Biochemist: What is the target, and what are the starting sequences?

Structural biologist: It is a RimI-like enzyme from Burkholderia, annotated as a ribosomal protein S18 acetylase. The binder is a nanobody, numbered sequentially along its chain.

Biochemist: So we begin with these two.

Target: MSGISIRSANIDDAQAIADFHVKVWRHTYRDLAPAQAHAVLDERYRGKRWQEKLASNDGDQLVLIAQTDDRIVGIGAAGAPSEPIFDGRGEIKFLYVDPEFKRRGIGRKLLAQLATHLRRLRYQGAALSVVNGNASAIAFYEALNARFAGEYVDAGPIWRSYNIVMVWDDLANLI

Nanobody: DVQLQASGGGSVQAGGSLRLSCVASQNVNINFLIGWYRQVPGSQRERVALIAIRRTHYAGSVEGRFTISRDNAKNSIYLQMNNLKPEDSAVYYCRALFRNEYWGQGTQVTVSS

Backbone model:
Amino acid sequence: MSGISIRSANIDDAQAIADFHVKVWRHTYRDLAPAQAHAVLDERYRGKRWQEKLASNDGDQLVLIAQTDDRIVGIGAAGAPSEPIFDGRGEIKFLYVDPEFKRRGIGRKLLAQLATHLRRLRYQGAALSVVNGNASAIAFYEALNARFAGEYVDAGPIWRSYNIVMVWDDLANLI
Amino acid sequence: DVQLQASGGGSVQAGGSLRLSCVASQNVNINFLIGWYRQVPGSQRERVALIAIRRTHYAGSVEGRFTISRDNAKNSIYLQMNNLKPEDSAVYYCRALFRNEYWGQGTQVTVSS
């Protein structure tokens, strides 16, 4: 990871994170998400949502940025579980790496720091959802010994994606 | 649209074996999650075996006894079921999952003690 640093996000990062998130989301879901979702989830929409998230006083939340001197190349986020199916595990809410910077360990380092944060908060495990058909993400979590633990349909309204739940019952596997 | 046709169920005594087959109407590529599920009346469907992207995964109750495999040339998915127990009795469904979810019609497995 030469030339790449990882740090916590602050509110001044909101728009830069949003621009990156739009870029990687459109790439990741180009063949999965409906055209309406791609159109609605743009830089303005995500900018507002990231500003709200980063202004939040949610004590369980951690948002990480991986960056070069020039730009953001990865984001990760963790916090309290947002769905009952996560069964009280800490949630990995986002994990995206710039496609041009993949296979450099950025995703694994982000995930390890998120898992360390969840352990500090006394979570015994971690959970995340993966959109069905996102084979590269599923393969990544399989390599880290995640198990399949359920499925659900996102509430929407923008995109009611079919989600696969993957979990770790011991955070040591990630750290 | 992918259509899945499941077969190979039947009645056997405990300790016996069965091989379930599922034929897809067209090629399902490596990016599909492909598996077998089972359901007992009054219960939710449970995952039995899954060919995922990198590994196969099994429910703990069948690990070591069941083997999932695929034959891409025949567009087929198999579940070899050895050392069957009465608690394995269920309707077994094959499934292929990518953008959409596709299920077979199910095949009954009955294991008598």

Where do they meet?

Structural biologist: The target's site spans a helix carrying Ile138, Ala139 and Glu142, strands carrying Phe148, Glu151, Tyr162, Ile164 and Met166, and loops carrying Asp31, Leu32, Asn132 and Gly133. All structures and binding effects here are computed, and only experiments could confirm them. Each variant is compared with the reference, the best design so far.

Biochemist: What does L97V do in the nanobody's CDR3?

Structural biologist: Leu97 rests against the target's Asn132, Tyr162 and Ile164. Valine is predicted to diminish binding sharply, and no reliable pose emerges. The starting interface may depend on leucine's longer reach.

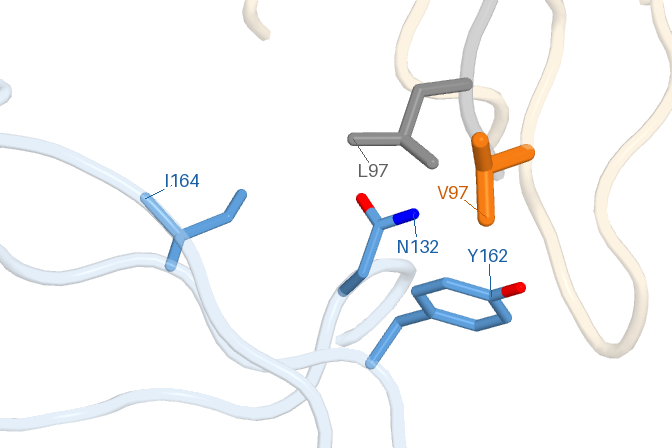
L97V beside target Asn132, Tyr162 and Ile164, with the old side chain gray, the new one orange and target residues blue. In every panel, a dashed line is a polar contact in that particular model; some don't hold up in repeat predictions, and the text doesn't count them.

Biochemist: And I53Y+R55M, in CDR2?

Structural biologist: Ile53 lies against target Ala135, Ile138 and Ala139, and Arg55 hydrogen-bonds to Asn145. Both backbones bond to Glu142. The pair is predicted to boost binding and becomes the reference. The pose shifts: Tyr53 covers Ile138, Ala139 and Glu142, while Met55 meets Glu142, Phe148 and Met166. Binder Arg54 loses contacts with the helix, but Leu97 gains a backbone hydrogen bond to target Asn132. Better nonpolar packing may explain the gain, though neither substitution can take sole credit.

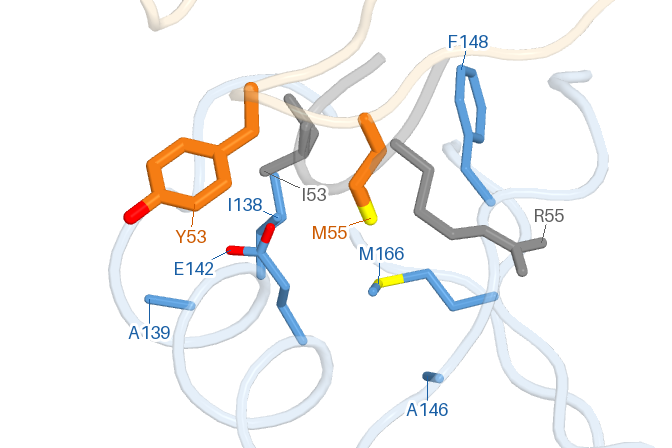
I53Y+R55M with target Ile138, Ala139, Glu142, Phe148 and Met166.

Biochemist: What about A52P+R99G?

Structural biologist: Ala52 in CDR2 touches target Phe148, and Arg99 in CDR3 hydrogen-bonds to the backbone of target Asp31. Together the substitutions are expected to hurt badly, leaving no dependable pose. Proline restricts a backbone and glycine loosens it, so either could disturb its loop.

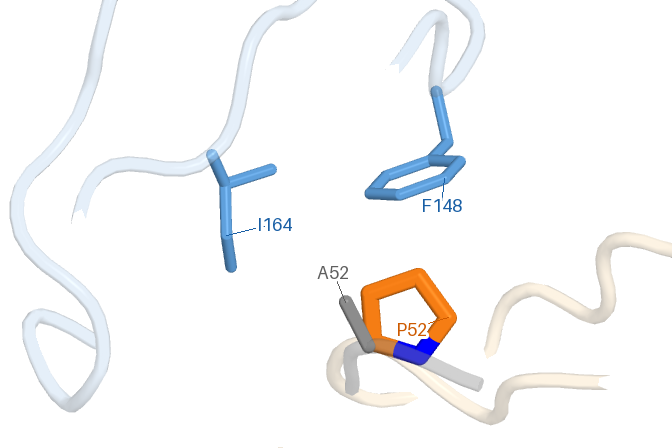
A52P with target Phe148 and Ile164.

Biochemist: How does H57N fare?

Structural biologist: His57 in CDR2 contacts target Phe148 and Ala149 and hydrogen-bonds to the Phe148 backbone. Predicted binding is improved, so Asn57 joins the reference. It keeps both interactions with Phe148 and gives up Ala149, while framework Tyr37 gains a hydrogen bond to target Glu151. The compact amide may fit this strand better than a ring.

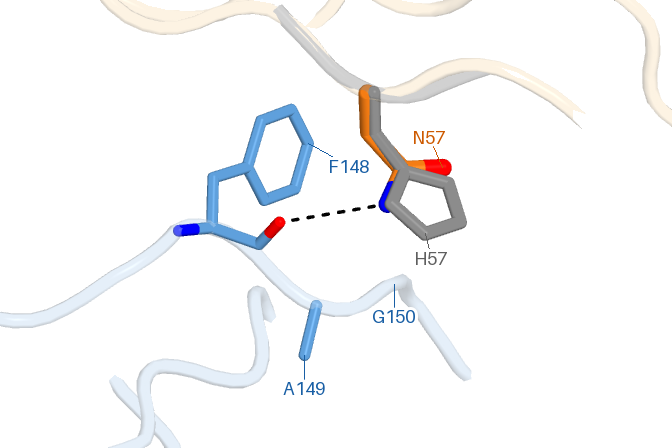
H57N with target Phe148, Ala149 and Gly150.

Biochemist: And N100Q?

Structural biologist: Asn100 in CDR3 only grazes target Tyr162. Predicted binding is essentially unchanged, so the reference stays. Glutamine makes the same marginal contact, suggesting that neither amide contributes much.

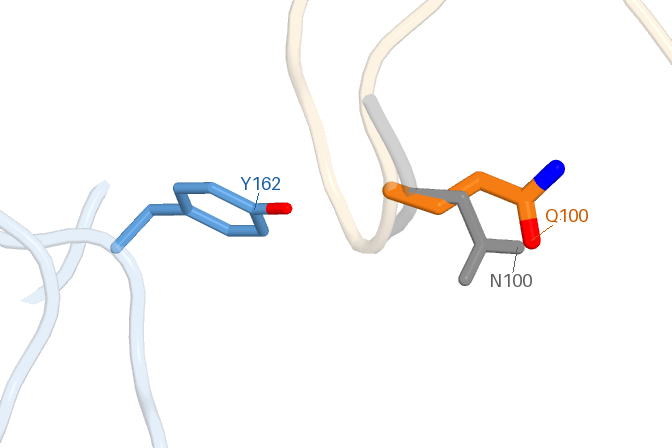
N100Q with target Tyr162.

Biochemist: What happens with R99T?

Structural biologist: Arg99 has its hydrogen bond to the target's Asp31 backbone. Threonine is expected neither to help nor to hurt appreciably, and is not kept. It merely brushes Leu32, so that bond appears dispensable, perhaps because water competes for it.

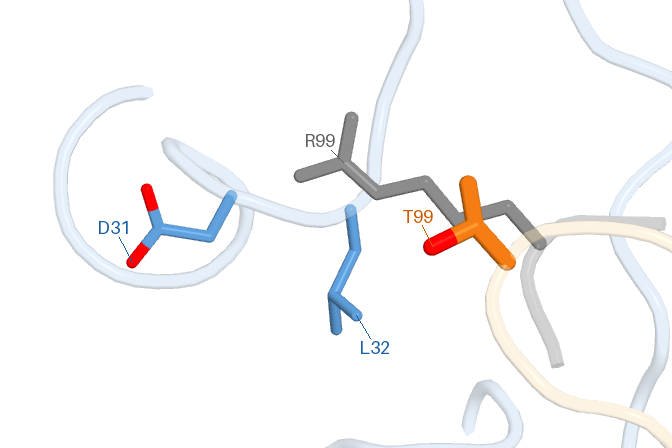
R99T with target Asp31 and Leu32.

Biochemist: And A52G?

Structural biologist: Ala52 sets its methyl group against target Phe148. Removing it is expected to reduce affinity greatly. The nanobody adopts a different pose, with Gly52 just skimming target Asp87. Alanine probably fills a small space and steadies CDR2.

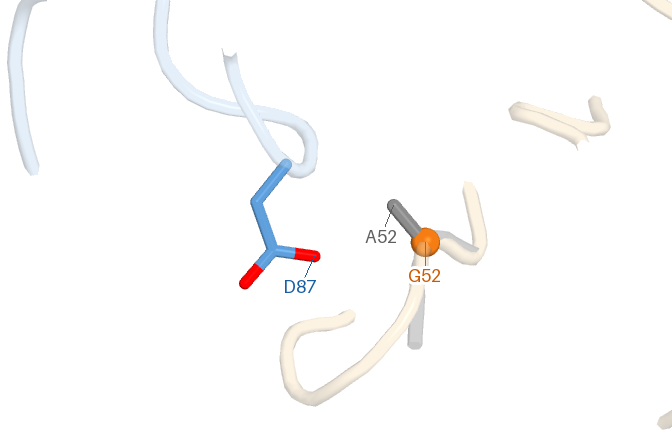
A52G with target Asp87.

Biochemist: What does L50H+E101M do?

Structural biologist: Leu50 in CDR2 leans on target Phe148, and Glu101 in CDR3 on Tyr162. Predicted binding is severely reduced, with no trustworthy pose. Polar histidine may suit the Phe148 surface poorly, but the loss could also come from Met101.

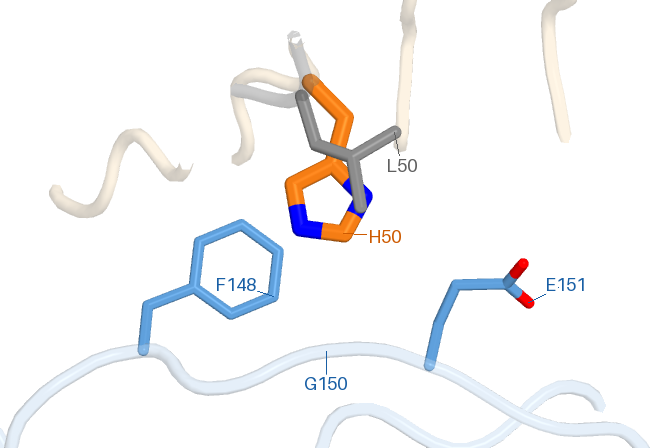
L50H with target Phe148, Gly150 and Glu151.

Biochemist: How about Y53I+N57H?

Structural biologist: Tyr53 covers the target helix, and Asn57 bonds to the Phe148 backbone. Restoring both original residues is predicted to diminish binding greatly, and the pose becomes uncertain. This variant differs from the earlier I53Y+R55M design only at position 53, which suggests that tyrosine matters when Met55 is present.

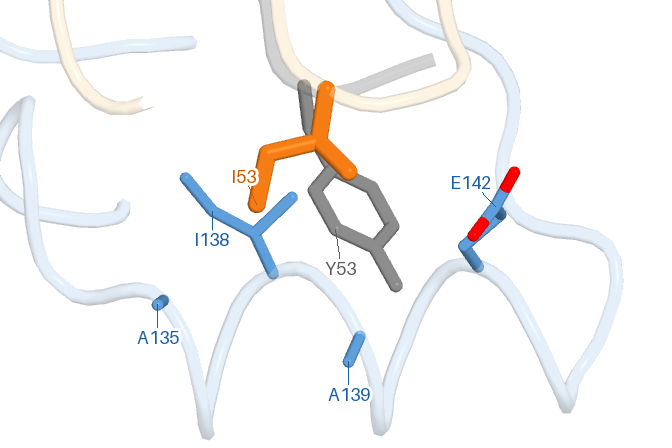
Y53I with target Ala135, Ile138, Ala139 and Glu142.

Biochemist: And N57H+R99I?

Structural biologist: Asn57 and Arg99 hydrogen-bond to the target backbone at Phe148 and Asp31, respectively. This pair is expected to hurt. His57 touches Phe148 and Ala149 without that bond, and Ile99 has only glancing contact with Asp31, Leu32 and Tyr162. The result fits the earlier preference for Asn57, although isoleucine may contribute.

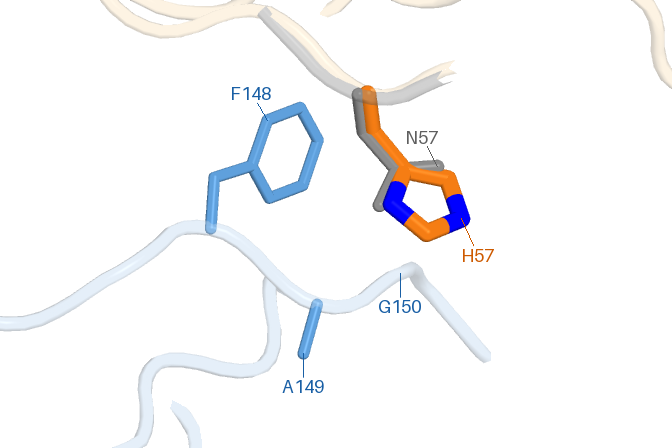
N57H with target Phe148, Ala149 and Gly150.

Biochemist: What does L97V do in the current reference?

Structural biologist: Leu97 now contacts target Tyr162 and bonds through its backbone to Asn132. Here valine is expected to enhance affinity, and it is carried forward. Both interactions survive, and binder Phe98 gains contact with target Gly133. The same substitution was very damaging in the starting design, so the altered CDR2 and shifted pose may let a shorter side chain seat CDR3 better.

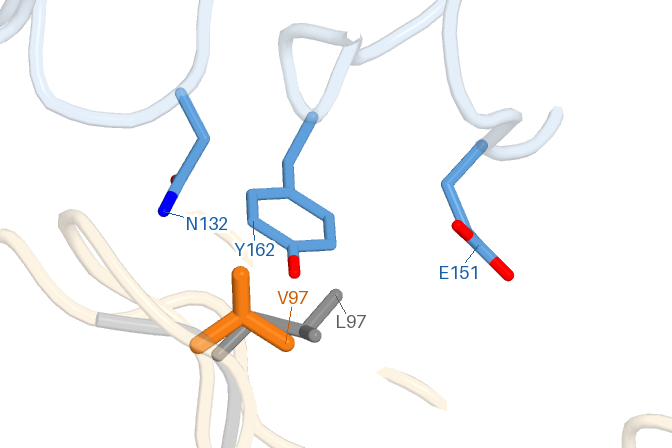
L97V with target Asn132, Glu151 and Tyr162.

Biochemist: And Y53P?

Structural biologist: Tyr53 spans target Ile138, Ala139 and Glu142. Proline is expected to hurt severely, and no convincing pose is found. It removes the broad aromatic surface and may also distort CDR2.

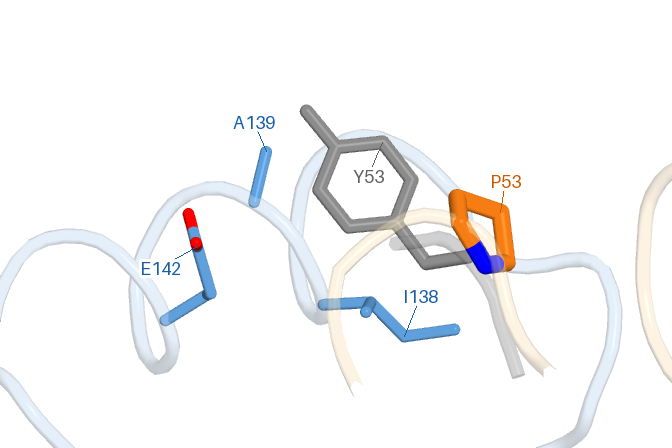
Y53P with target Ile138, Ala139 and Glu142.

Biochemist: What about N57Q+R99G?

Structural biologist: Asn57 touches target Phe148 and bonds to its backbone, and Arg99 does likewise with Asp31. Predicted binding is greatly reduced. Gln57 still contacts Phe148 but bonds to the Ala149 backbone instead, while Gly99 scarcely reaches Tyr162. The longer amide may sit out of register, or glycine may loosen CDR3; their effects cannot be separated.

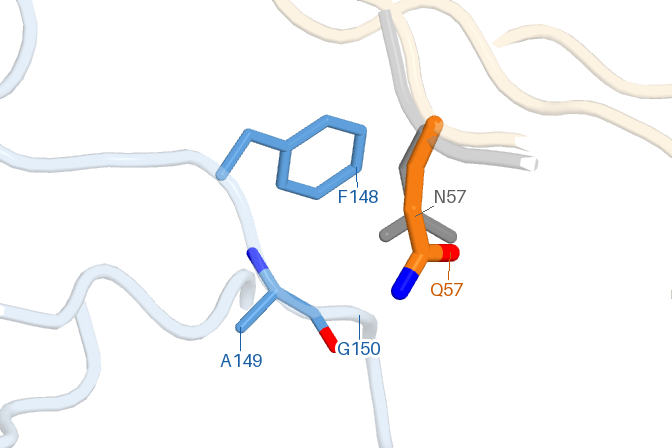
N57Q with target Phe148, Ala149 and Gly150.

Biochemist: How does F98Y fare?

Structural biologist: Phe98 in CDR3 lies against target Leu32 and Gly133. Tyrosine leaves predicted binding about the same, and phenylalanine stays. The ring keeps both contacts, and the hydroxyl apparently adds little.

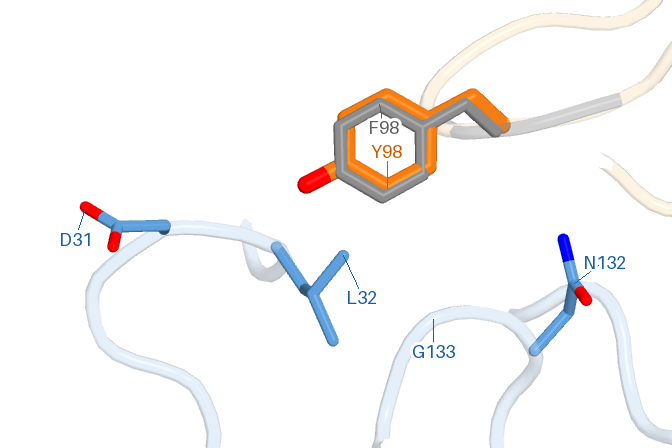
F98Y with target Asp31, Leu32, Asn132 and Gly133.

Biochemist: And L33W+R99K?

Structural biologist: Leu33 in CDR1 touches target Glu151 and makes a backbone hydrogen bond to Asn132, while Arg99 engages Asp31. The combination is predicted to diminish binding substantially. Lys99 keeps the bond to Asp31. Trp33 contacts Asn132, Glu151 and Ile164 but lacks the backbone bond. Binder Leu50 gains target Gly150, yet Ala52 loses Ile164, and Tyr53 loses Ala139 and Glu142. The bulky indole may pry CDR2 away, though lysine's share is unknown.

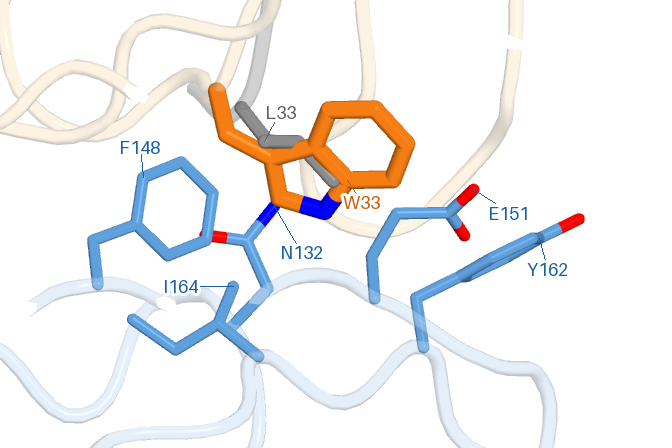
L33W with target Asn132, Phe148, Glu151, Tyr162 and Ile164.

Biochemist: What about L33F?

Structural biologist: Leu33 has those same contacts with target Glu151 and Asn132. Phenylalanine is expected to reduce affinity, so leucine stays. Phe33 still meets Glu151 but loses the backbone bond to Asn132, as Trp33 did. An aromatic ring seems too bulky here.

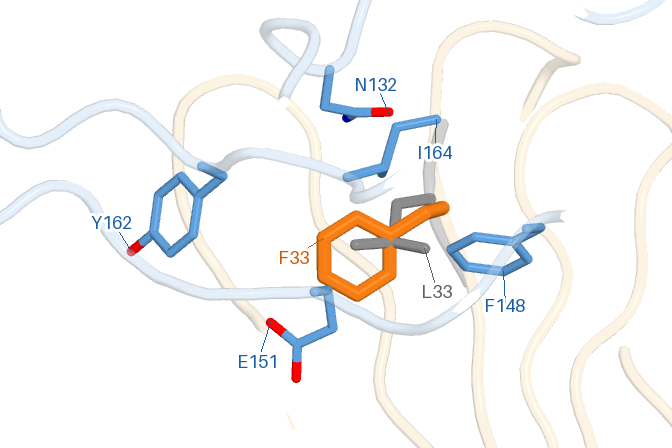
L33F with target Asn132, Phe148, Glu151, Tyr162 and Ile164.

Biochemist: Which design comes out best overall?

Structural biologist: The one carrying I53Y+R55M+H57N+L97V. Its predicted binding is greatly improved over the start, and its interface is modelled with confidence.

Final nanobody: DVQLQASGGGSVQAGGSLRLSCVASQNVNINFLIGWYRQVPGSQRERVALIAYRMTNYAGSVEGRFTISRDNAKNSIYLQMNNLKPEDSAVYYCRAVFRNEYWGQGTQVTVSS

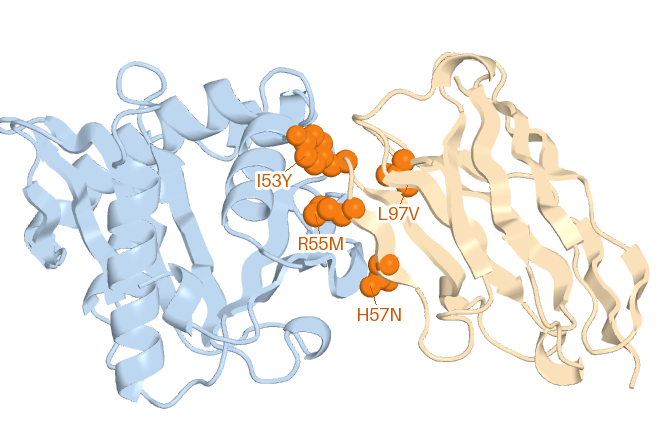
The whole final complex, with the target pale blue, the nanobody pale orange and the side chains that differ from the start as orange spheres.

Biochemist: What does this target want from a binder?

Structural biologist: The predictions favor nonpolar cover around the target's Phe148, supplied by binder Leu50, a small Ala52 and a flexible Met55. They favor aromatic Tyr53 across the target helix and a short amide, Asn57, bonding to the Phe148 backbone. Binder Leu33 and Val97 provide modest aliphatic side chains and backbone bonds to target Asn132, although valine is favored only after the CDR2 changes.

The final model also pairs target Glu151 with binder Tyr37 and Arg95, and target Glu142 with binder Arg54, though those residues were never varied. The CDR3 edge looks more tolerant, accepting tyrosine at 98, threonine at 99 and glutamine at 100.

The predictions argue against aromatic bulk at binder position 33, glycine at 52 and proline at 53. Pro52, His50, Gln57, Gly99 and Met101 are also suspect, but each appears only alongside another substitution.